The target is a chemotaxis protein from Enterobacteriaceae, or possibly a single domain of it. Its binding site is a mixed surface of loops and helices, approached here by an antibody Fv.

Target sequence: MLETLAGYEISVAINWARSAIEGQDTTLPLTHTRQASQAGKLGALMFSGTTLNGEYGEWQDLHAPFSPFCAQSLMTHTHVRELLACAGSDALQFLGIKLLEINPDADVNHRIAILRDGIAALNKAQQ

Starting Fv: VH: EVTLKESGPALVKPTQTLTLTCTFSGFSLSSSSEGVGWIRQPPGKALEWLANIKYNDKKYYNPSLKNRLTISKDTSKNQVVLTMTNMDPVDTATYYCARIKYYPFDVWGQGTMVTVSS VL: DIQMTQSPSSLSASVGDRVTITCLASEDILEVLAWYQQKPGKAPKLLIYAADFLQSGVPSRFSGSGSGTDYTLTISSLQPEDFATYYCQQGRSDAPTFGGGTKVEIK

Modelled complex:
Amino acid sequence: MLETLAGYEISVAINWARSAIEGQDTTLPLTHTRQASQAGKLGALMFSGTTLNGEYGEWQDLHAPFSPFCAQSLMTHTHVRELLACAGSDALQFLGIKLLEINPDADVNHRIAILRDGIAALNKAQQ
Amino acid sequence: EVTLKESGPALVKPTQTLTLTCTFSGFSLSSSSEGVGWIRQPPGKALEWLANIKYNDKKYYNPSLKNRLTISKDTSKNQVVLTMTNMDPVDTATYYCARIKYYPFDVWGQGTMVTVSS
Amino acid sequence: DIQMTQSPSSLSASVGDRVTITCLASEDILEVLAWYQQKPGKAPKLLIYAADFLQSGVPSRFSGSGSGTDYTLTISSLQPEDFATYYCQQGRSDAPTFGGGTKVEIK
């Protein structure tokens, strides 16, 4: 994929869940980030999780929270640190989270808490 | 302020059924991240998880004790009830209820000591 | 059935010492791990969740680390109030389990 795009002036966005889902392999997000960074094309990192089972399904792109806040999530704080360390000095255009509480009965405070916890994970990883 | 308090008998005879009530305040079991769990601790021994009940009435039991345990909630009273059948002297312990926030037990009751003896 | 093996079962230390306590899970728990402190006659108190996040009000001398199956609680400079028993707990499975505890005693 990245080699096919090497002749174009574009930035690559890495979404953790989409990378992991692509090969059903939690090591792929780091591999993809490293490839994009080494090519000088890494423009964005998005942290969104996936699961093997439960309400967020099996390898679905339904924006599962980090593992501590969704026990079934394959995305951990260690994964965040790895990608951020790999991206290092890249001039990212976007660094963010896309996390969803999938329970329709959850109140606004719990939906906010998921985002707050996700932001805290990013801040801690950038220490 | 979140609080939980255990109530029930301090003394139970062998074979009897123990019923413990957890009365809580400062939160409700209407939120998807919340639940109440029961944990016990025999004197001088480690913590042992017993059961959880989540906001949506989903229930989880320690597999080694599942045939003896029943957990239920009454959200109108802010109460969770644990029933444990066929009590034995080895079940002598302090029984705690605690709030579940996602998965850790972030606020605990003071505990209630239950002695099982003739 | 995820087993949590906590070590050591007890240790003796002096005020100001650096203490480490370890917890080994029988399978990957994806950092879904909490640490508790319990003083004699008191209920446990949550110290750390998500392997390395400090609970509100917990002193910064407490820290957690680890991933996969191996997790550590560190107390960087023991204080008199830190002599207690410490427990880890996994929440990865539907049946949470605790470690056997580590009693930290004054030398």
């Amino acid at each position: 994929m990245l080699e096919t795009l090497a002749g174009y002036e574009i930035s690559v966005a890495i979404n953790w869940a989409r990378s992991a889902i692509e090969g059903q392999d939690t090591t792929l997000p780091l591999t993809h980030t490293r490839q994009a960074s080494q090519a000088g094309k890494l423009g964005a990192l998005m942290f969104s999780g996936t699961t093997l089972n439960g309400e967020y399904g099996e390898w679905q792109d339904l924006h599962a929270p980090f593992s501590p806040f969704c026990a079934q999530s394959l995305m951990t704080h260690t994964h965040v640190r790895e990608l951020l360390a790999c991206a290092g000095s890249d001039a990212l255009q976007f660094l963010g989270i896309k996390l969803l509480e999938i329970n329709p009965d959850a109140d606004v405070n719990h939906r906010i808490a998921i985002l707050r916890d996700g932001i805290a994970a990013l801040n801690k990883a950038q220490q | 302020e979140v609080t939980l308090k255990e109530s029930g008998p301090a003394l139970v005879k062998p074979t009897q059924t123990l019923t413990l009530t957890c009365t809580f305040s400062g939160f409700s079991l209407s939120s998807s991240s919340e639940g109440v769990g029961w944990i016990r601790q025999p004197p001088g021994k480690a913590l042992e998880w017993l059961a959880n009940i989540k906001y949506n009435d989903k229930k989880y039991y320690n597999p080694s004790l599942k045939n003896r345990l029943t957990i239920s909630k009454d959200t109108s009273k802010n109460q969770v009830v644990l029933t444990m059948t066929n009590m034995d002297p080895v079940d002598t312990a302090t029984y705690y209820c605690a709030r579940i926030k996602y998965y850790p037990f972030d606020v605990w009751g003071q505990g209630t000591m239950v002695t099982v003896s003739s | 059935d995820i087993q949590m093996t906590q070590s050591p079962s007890s240790l003796s230390a002096s005020v100001g010492d650096r203490v480490t306590i370890t917890c080994l899970a029988s399978e990957d728990i994806l950092e879904v791990l909490a640490w508790y402190q319990q003083k004699p006659g008191k209920a446990p108190k949550l110290l750390i969740y998500a392997a390395d996040f400090l609970q509100s009000g917990v002193p910064s001398r407490f820290s957690g680390s680890g991933s996969g199956t191996d997790y550590t609680l560190t107390i960087s400079s023991l204080q008199p109030e830190d002599f207690a028993t410490y427990y880890c707990q996994q929440g990865r499975s539907d049946a949470p389990t605790f470690g056997g505890g580590t009693k930290v005693e004054i030398k």

All structures are predicted, and every effect described comes from a computed assessment of the interface, not from an experiment. Binder residues carry H: or L: for the heavy or light chain, target residues have no prefix, and numbering runs sequentially along each chain.

The first variant, H:Y103F/L:E31H/L:V32L/L:G91F, is predicted to bind worse than the starting design. Originally H:Y103 rests against P68, L:E31 hydrogen-bonds to T78 and the backbone of H77 and T78, L:V32 meets S67 and A71, and L:G91 grazes A71. The variant cannot be placed reliably. Losing the carboxylate or crowding A71 could be responsible.

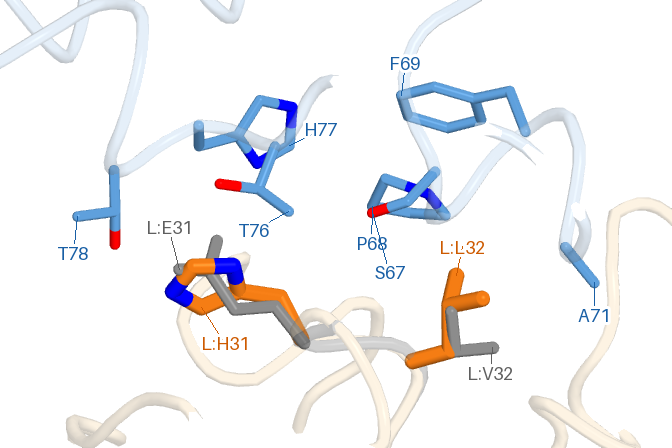
L:E31H and L:V32L are overlaid on the earlier pose near S67, A71 and T76 to T78, with old side chains gray, new ones orange and target residues blue. Dashes in these pictures mark polar contacts in a single prediction; the discussion ignores those that don't recur across predictions.

L:R92V alone is computed to be unfavorable relative to the start. The CDR-L3 arginine donates a hydrogen bond to the backbone of A71, which a valine side chain cannot do. No dependable binding mode emerges, suggesting that the arginine matters in this background.

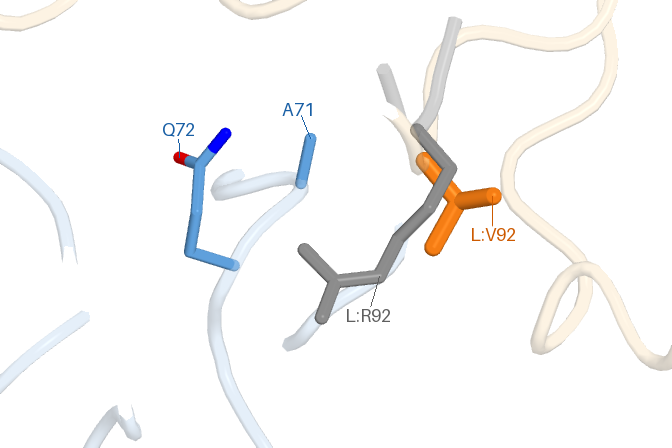
L:R92V is shown beside A71 and Q72.

H:S30D/H:S33D/H:Y103L/L:V32P is expected to hurt. H:S30 lies just within reach of D105 and H:S33 hydrogen-bonds to H110, while the other two positions face S67, P68 and A71. The new arrangement is uncertain, but an aspartate near D105 may be repelled, and proline may distort CDR-L1.

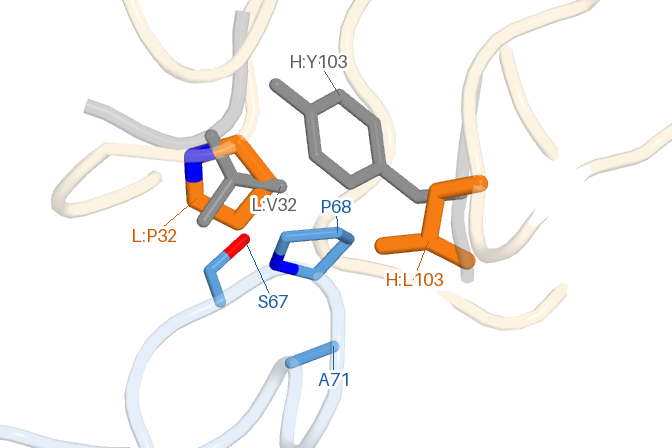
L:V32P and H:Y103L appear with S67, P68 and A71.

With H:K101S/L:L30Y/L:E31H/L:V32F, predicted affinity decreases. H:K101 has no consistent partner, whereas the three CDR-L1 residues fit against the target between S67 and T78. Three rings may be too bulky there, although the variant has no trustworthy pose in which to check this.

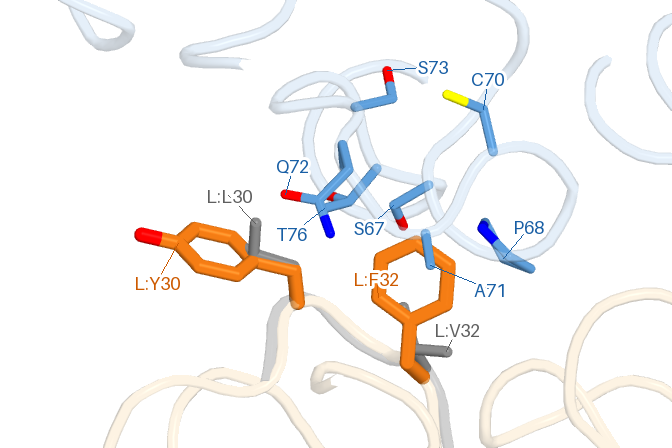
L:L30Y and L:V32F are superimposed on the earlier pose near S67, A71, Q72 and T76.

H:E34S/H:Y102I/L:D52G/L:R92Q is disfavored by the calculation. H:E34 has no regular contact, but the other substitutions remove the ring lying against F69, the aspartate that forms a salt bridge with R81, and the arginine bonded to A71. Any of these losses could contribute, and the new geometry is unresolved.

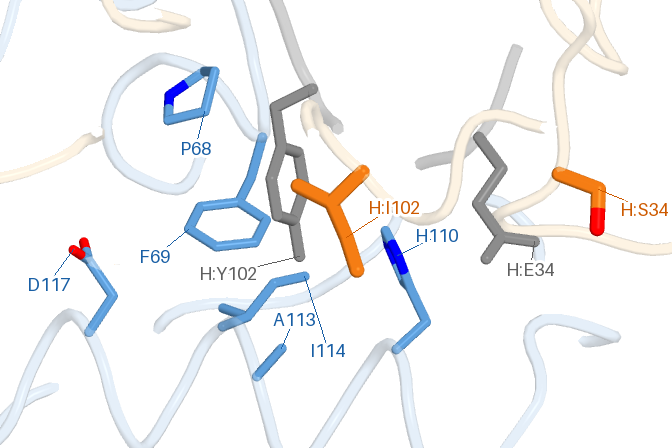
H:Y102I and H:E34S are drawn with P68, F69, H110 and I114.

L:L30R leaves predicted affinity essentially unchanged, so the starting design remains the running best. The residue's backbone still hydrogen-bonds to S67, but the leucine's packing against L74 and T76 disappears. Elsewhere, H:S32 loses its bond to E101 and its packing with N103, and L:E31 releases the H77 backbone. New backbone hydrogen bonds, from H:S31 to D107 and H110 and from H:S32 to N103, may offset these losses.

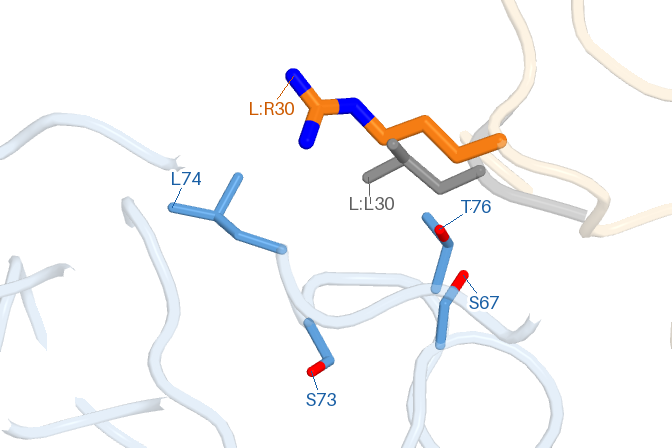
L:L30R is shown among S67, S73, L74 and T76.

H:S33N is predicted to bind better and becomes the running best. Serine at this CDR-H1 position only hydrogen-bonds to H110. Asparagine keeps that bond, packs against the histidine and also bonds to N103, probably because its amide reaches farther and can both donate and accept. Meanwhile L:E31 gains a hydrogen bond to T76, and H:S32 gives up its contacts with E101 and N103.

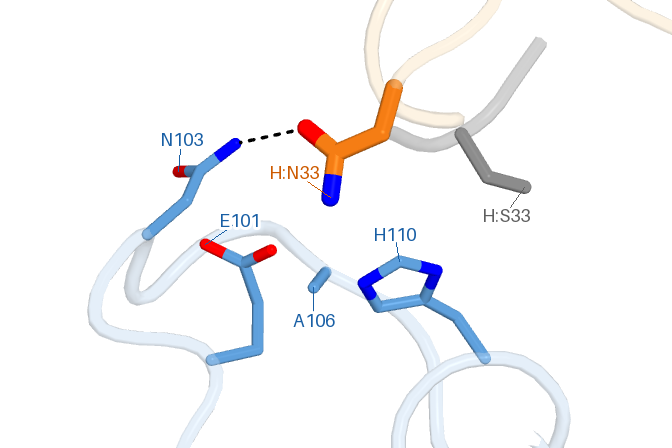
H:S33N appears with E101, N103, A106 and H110.

On this new background, L:E31L/L:A50K/L:F53L/L:R92F is computed to be strongly unfavorable. It removes the side chains that hydrogen-bond to T76 through T78 and to A71, along with the ring covering H77, A120 and A121. It also puts a long, charged residue where alanine just brushes S67, P68 and H77. The binder has no clear placement, and the individual effects cannot be separated.

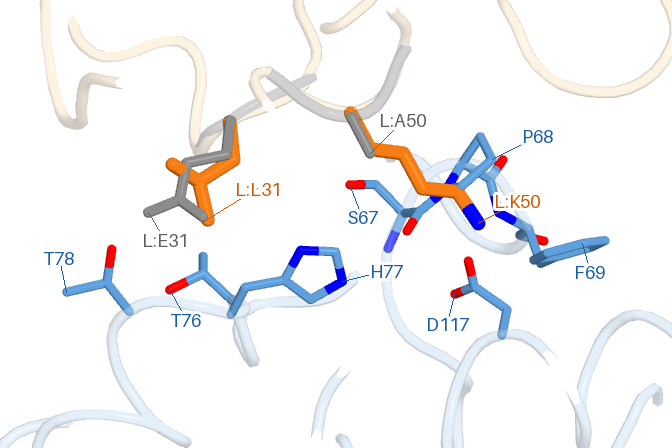
L:E31L and L:A50K are laid over the earlier pose near S67, P68 and T76 to T78.

For H:Y55N/H:Y103N/L:E31Y/L:A50L, predicted affinity decreases sharply. In the running best, H:Y55 hydrogen-bonds to N103 and H:Y103 leans on P68. Asparagines may be too short to reach these partners, while the light-chain substitutions add bulk near H77 and remove the glutamate. This remains an inference, since the modelled complex is unreliable.

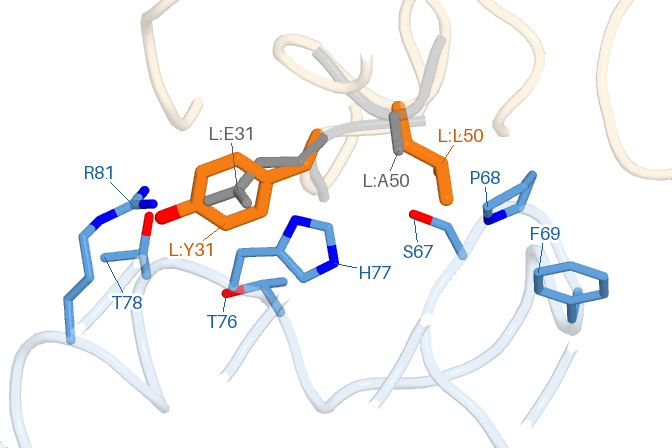
L:E31Y and L:A50L are overlaid on the earlier pose beside P68, T76, H77, T78 and R81.

L:R92V, now in the presence of H:N33, is expected to hurt considerably. The arginine's bond to the A71 backbone is again removed, and the binder finds no well-defined position. The asparagine apparently does not compensate.

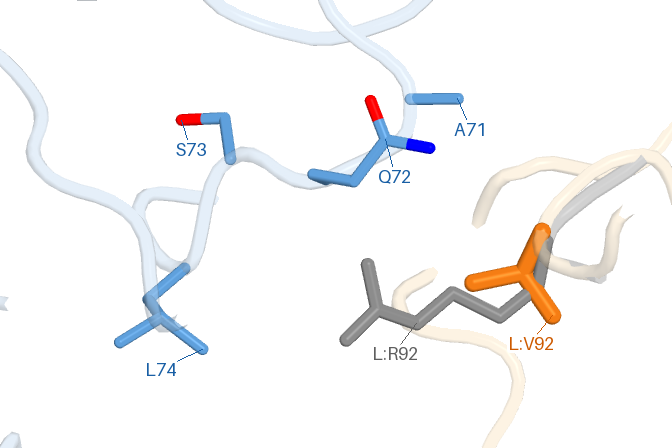
L:R92V is superimposed on the earlier pose next to A71 through L74.

H:Y55R is predicted to bind much worse than the running best. The CDR-H2 tyrosine hydrogen-bonds to N103, and no convincing pose survives its replacement. Arginine can also donate hydrogen bonds, so the tyrosine's rigid shape or lack of charge may be what suits this spot.

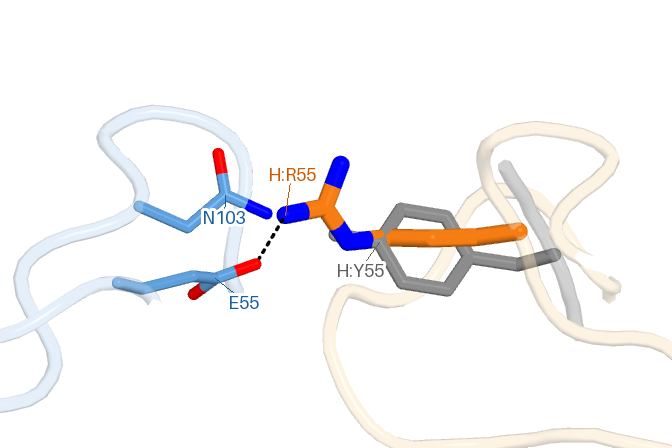
H:Y55R is drawn with the target's E55 and N103.

H:N33Y/H:Y102M/L:Y49F/L:F53W is heavily disfavored by the calculation. In the running best, H:N33 and H:Y102 both pack against and hydrogen-bond to H110, and H:Y102 also covers P68 and F69. L:Y49 touches P68, and L:F53 sits on the helical surface. The new contacts are undetermined, but disturbing both partners of H110 is a plausible cause.

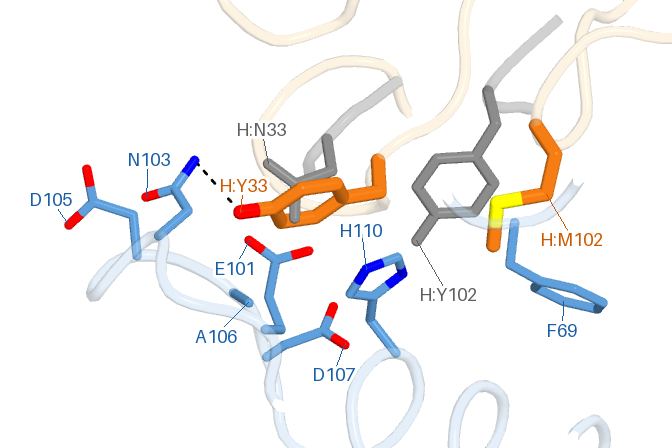
H:N33Y and H:Y102M are shown near F69, N103, A106 and H110.

With H:K101Y/H:Y103Q/L:Q55Y/L:R92V, predicted affinity increases greatly, and all four substitutions join H:S33N in the running best. Neither H:101 nor L:55 contacts the target consistently, before or after. H:Q103 only skims P68, where tyrosine packed, and L:V92 trades the A71 hydrogen bond for faint contact with A71 and Q72. L:F53 gains packing against K124, but the contacts do not explain so large an effect. Since L:R92V is unfavorable alone, one or more of its companions may reshape the loops so that valine is accommodated.

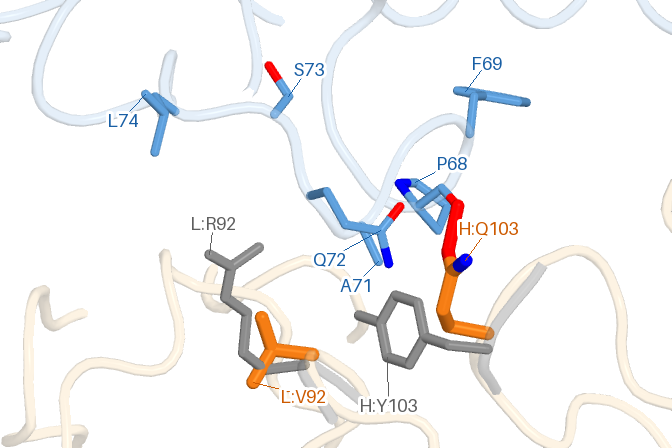
L:R92V and H:Y103Q appear with P68, F69, A71 and Q72.

H:N33G/H:Q103Y/H:P104K/L:V92R is computed to be highly unfavorable against that design, and its pose is indeterminate. Two substitutions restore starting residues that once contacted P68 and A71. The others remove the asparagine that engages H110 and a proline that packs against P68 and probably stiffens CDR-H3. Those losses may dominate, or the restored residues may no longer fit.

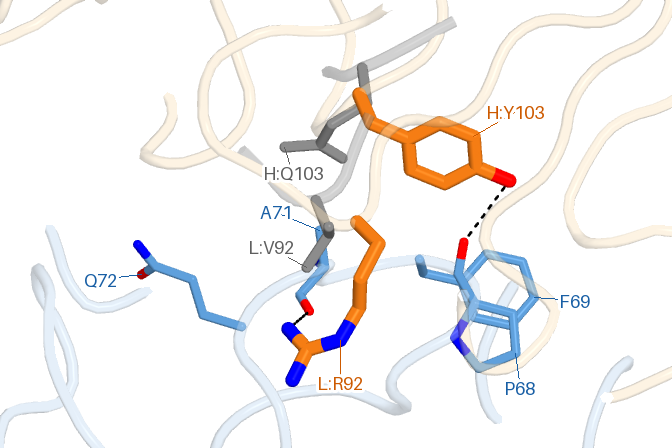
H:Q103Y and L:V92R are drawn beside P68, F69, A71 and Q72.

The best design overall is H:S33N/H:K101Y/H:Y103Q/L:Q55Y/L:R92V. It is predicted to bind far better than the start, with moderate confidence in the modelled interface.

Final Fv: VH: EVTLKESGPALVKPTQTLTLTCTFSGFSLSSSNEGVGWIRQPPGKALEWLANIKYNDKKYYNPSLKNRLTISKDTSKNQVVLTMTNMDPVDTATYYCARIYYQPFDVWGQGTMVTVSS VL: DIQMTQSPSSLSASVGDRVTITCLASEDILEVLAWYQQKPGKAPKLLIYAADFLYSGVPSRFSGSGSGTDYTLTISSLQPEDFATYYCQQGVSDAPTFGGGTKVEIK

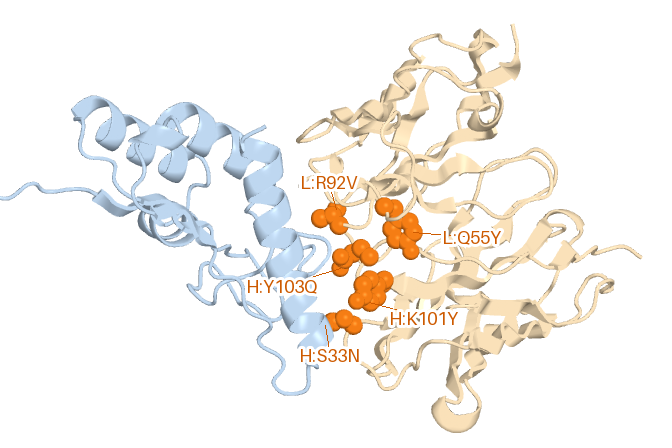
The whole final complex shows the target in pale blue and the binder in pale orange, with side chains that differ from the start as orange spheres.

On the heavy chain, the predictions favor neutral hydrogen-bonding residues facing H110 and N103: asparagine at H:33 and tyrosine at H:55, each supported by a single substitution. The nonpolar P68 and F69 patch is covered by the rings of H:Y102, H:P104 and L:Y49. On the light chain, the modelled interface uses an acid at L:31 for T76 through T78, another at L:52 for R81, a compact hydrophobe at L:32 for A71, and an aromatic at L:53 for the helical surface around H77, A120 and K124. Those assignments rest on contacts and combined substitutions, so they are less certain. L:30 accepts either leucine or arginine.

The calculation disfavors arginine at H:55, as well as combinations that replace L:E31, enlarge L:V32 or L:A50, or remove the ring of H:Y102. It favors keeping arginine at L:92 over introducing valine alone, but strongly favors valine together with H:Y101, H:Q103 and L:Y55, so those four are best carried as a set.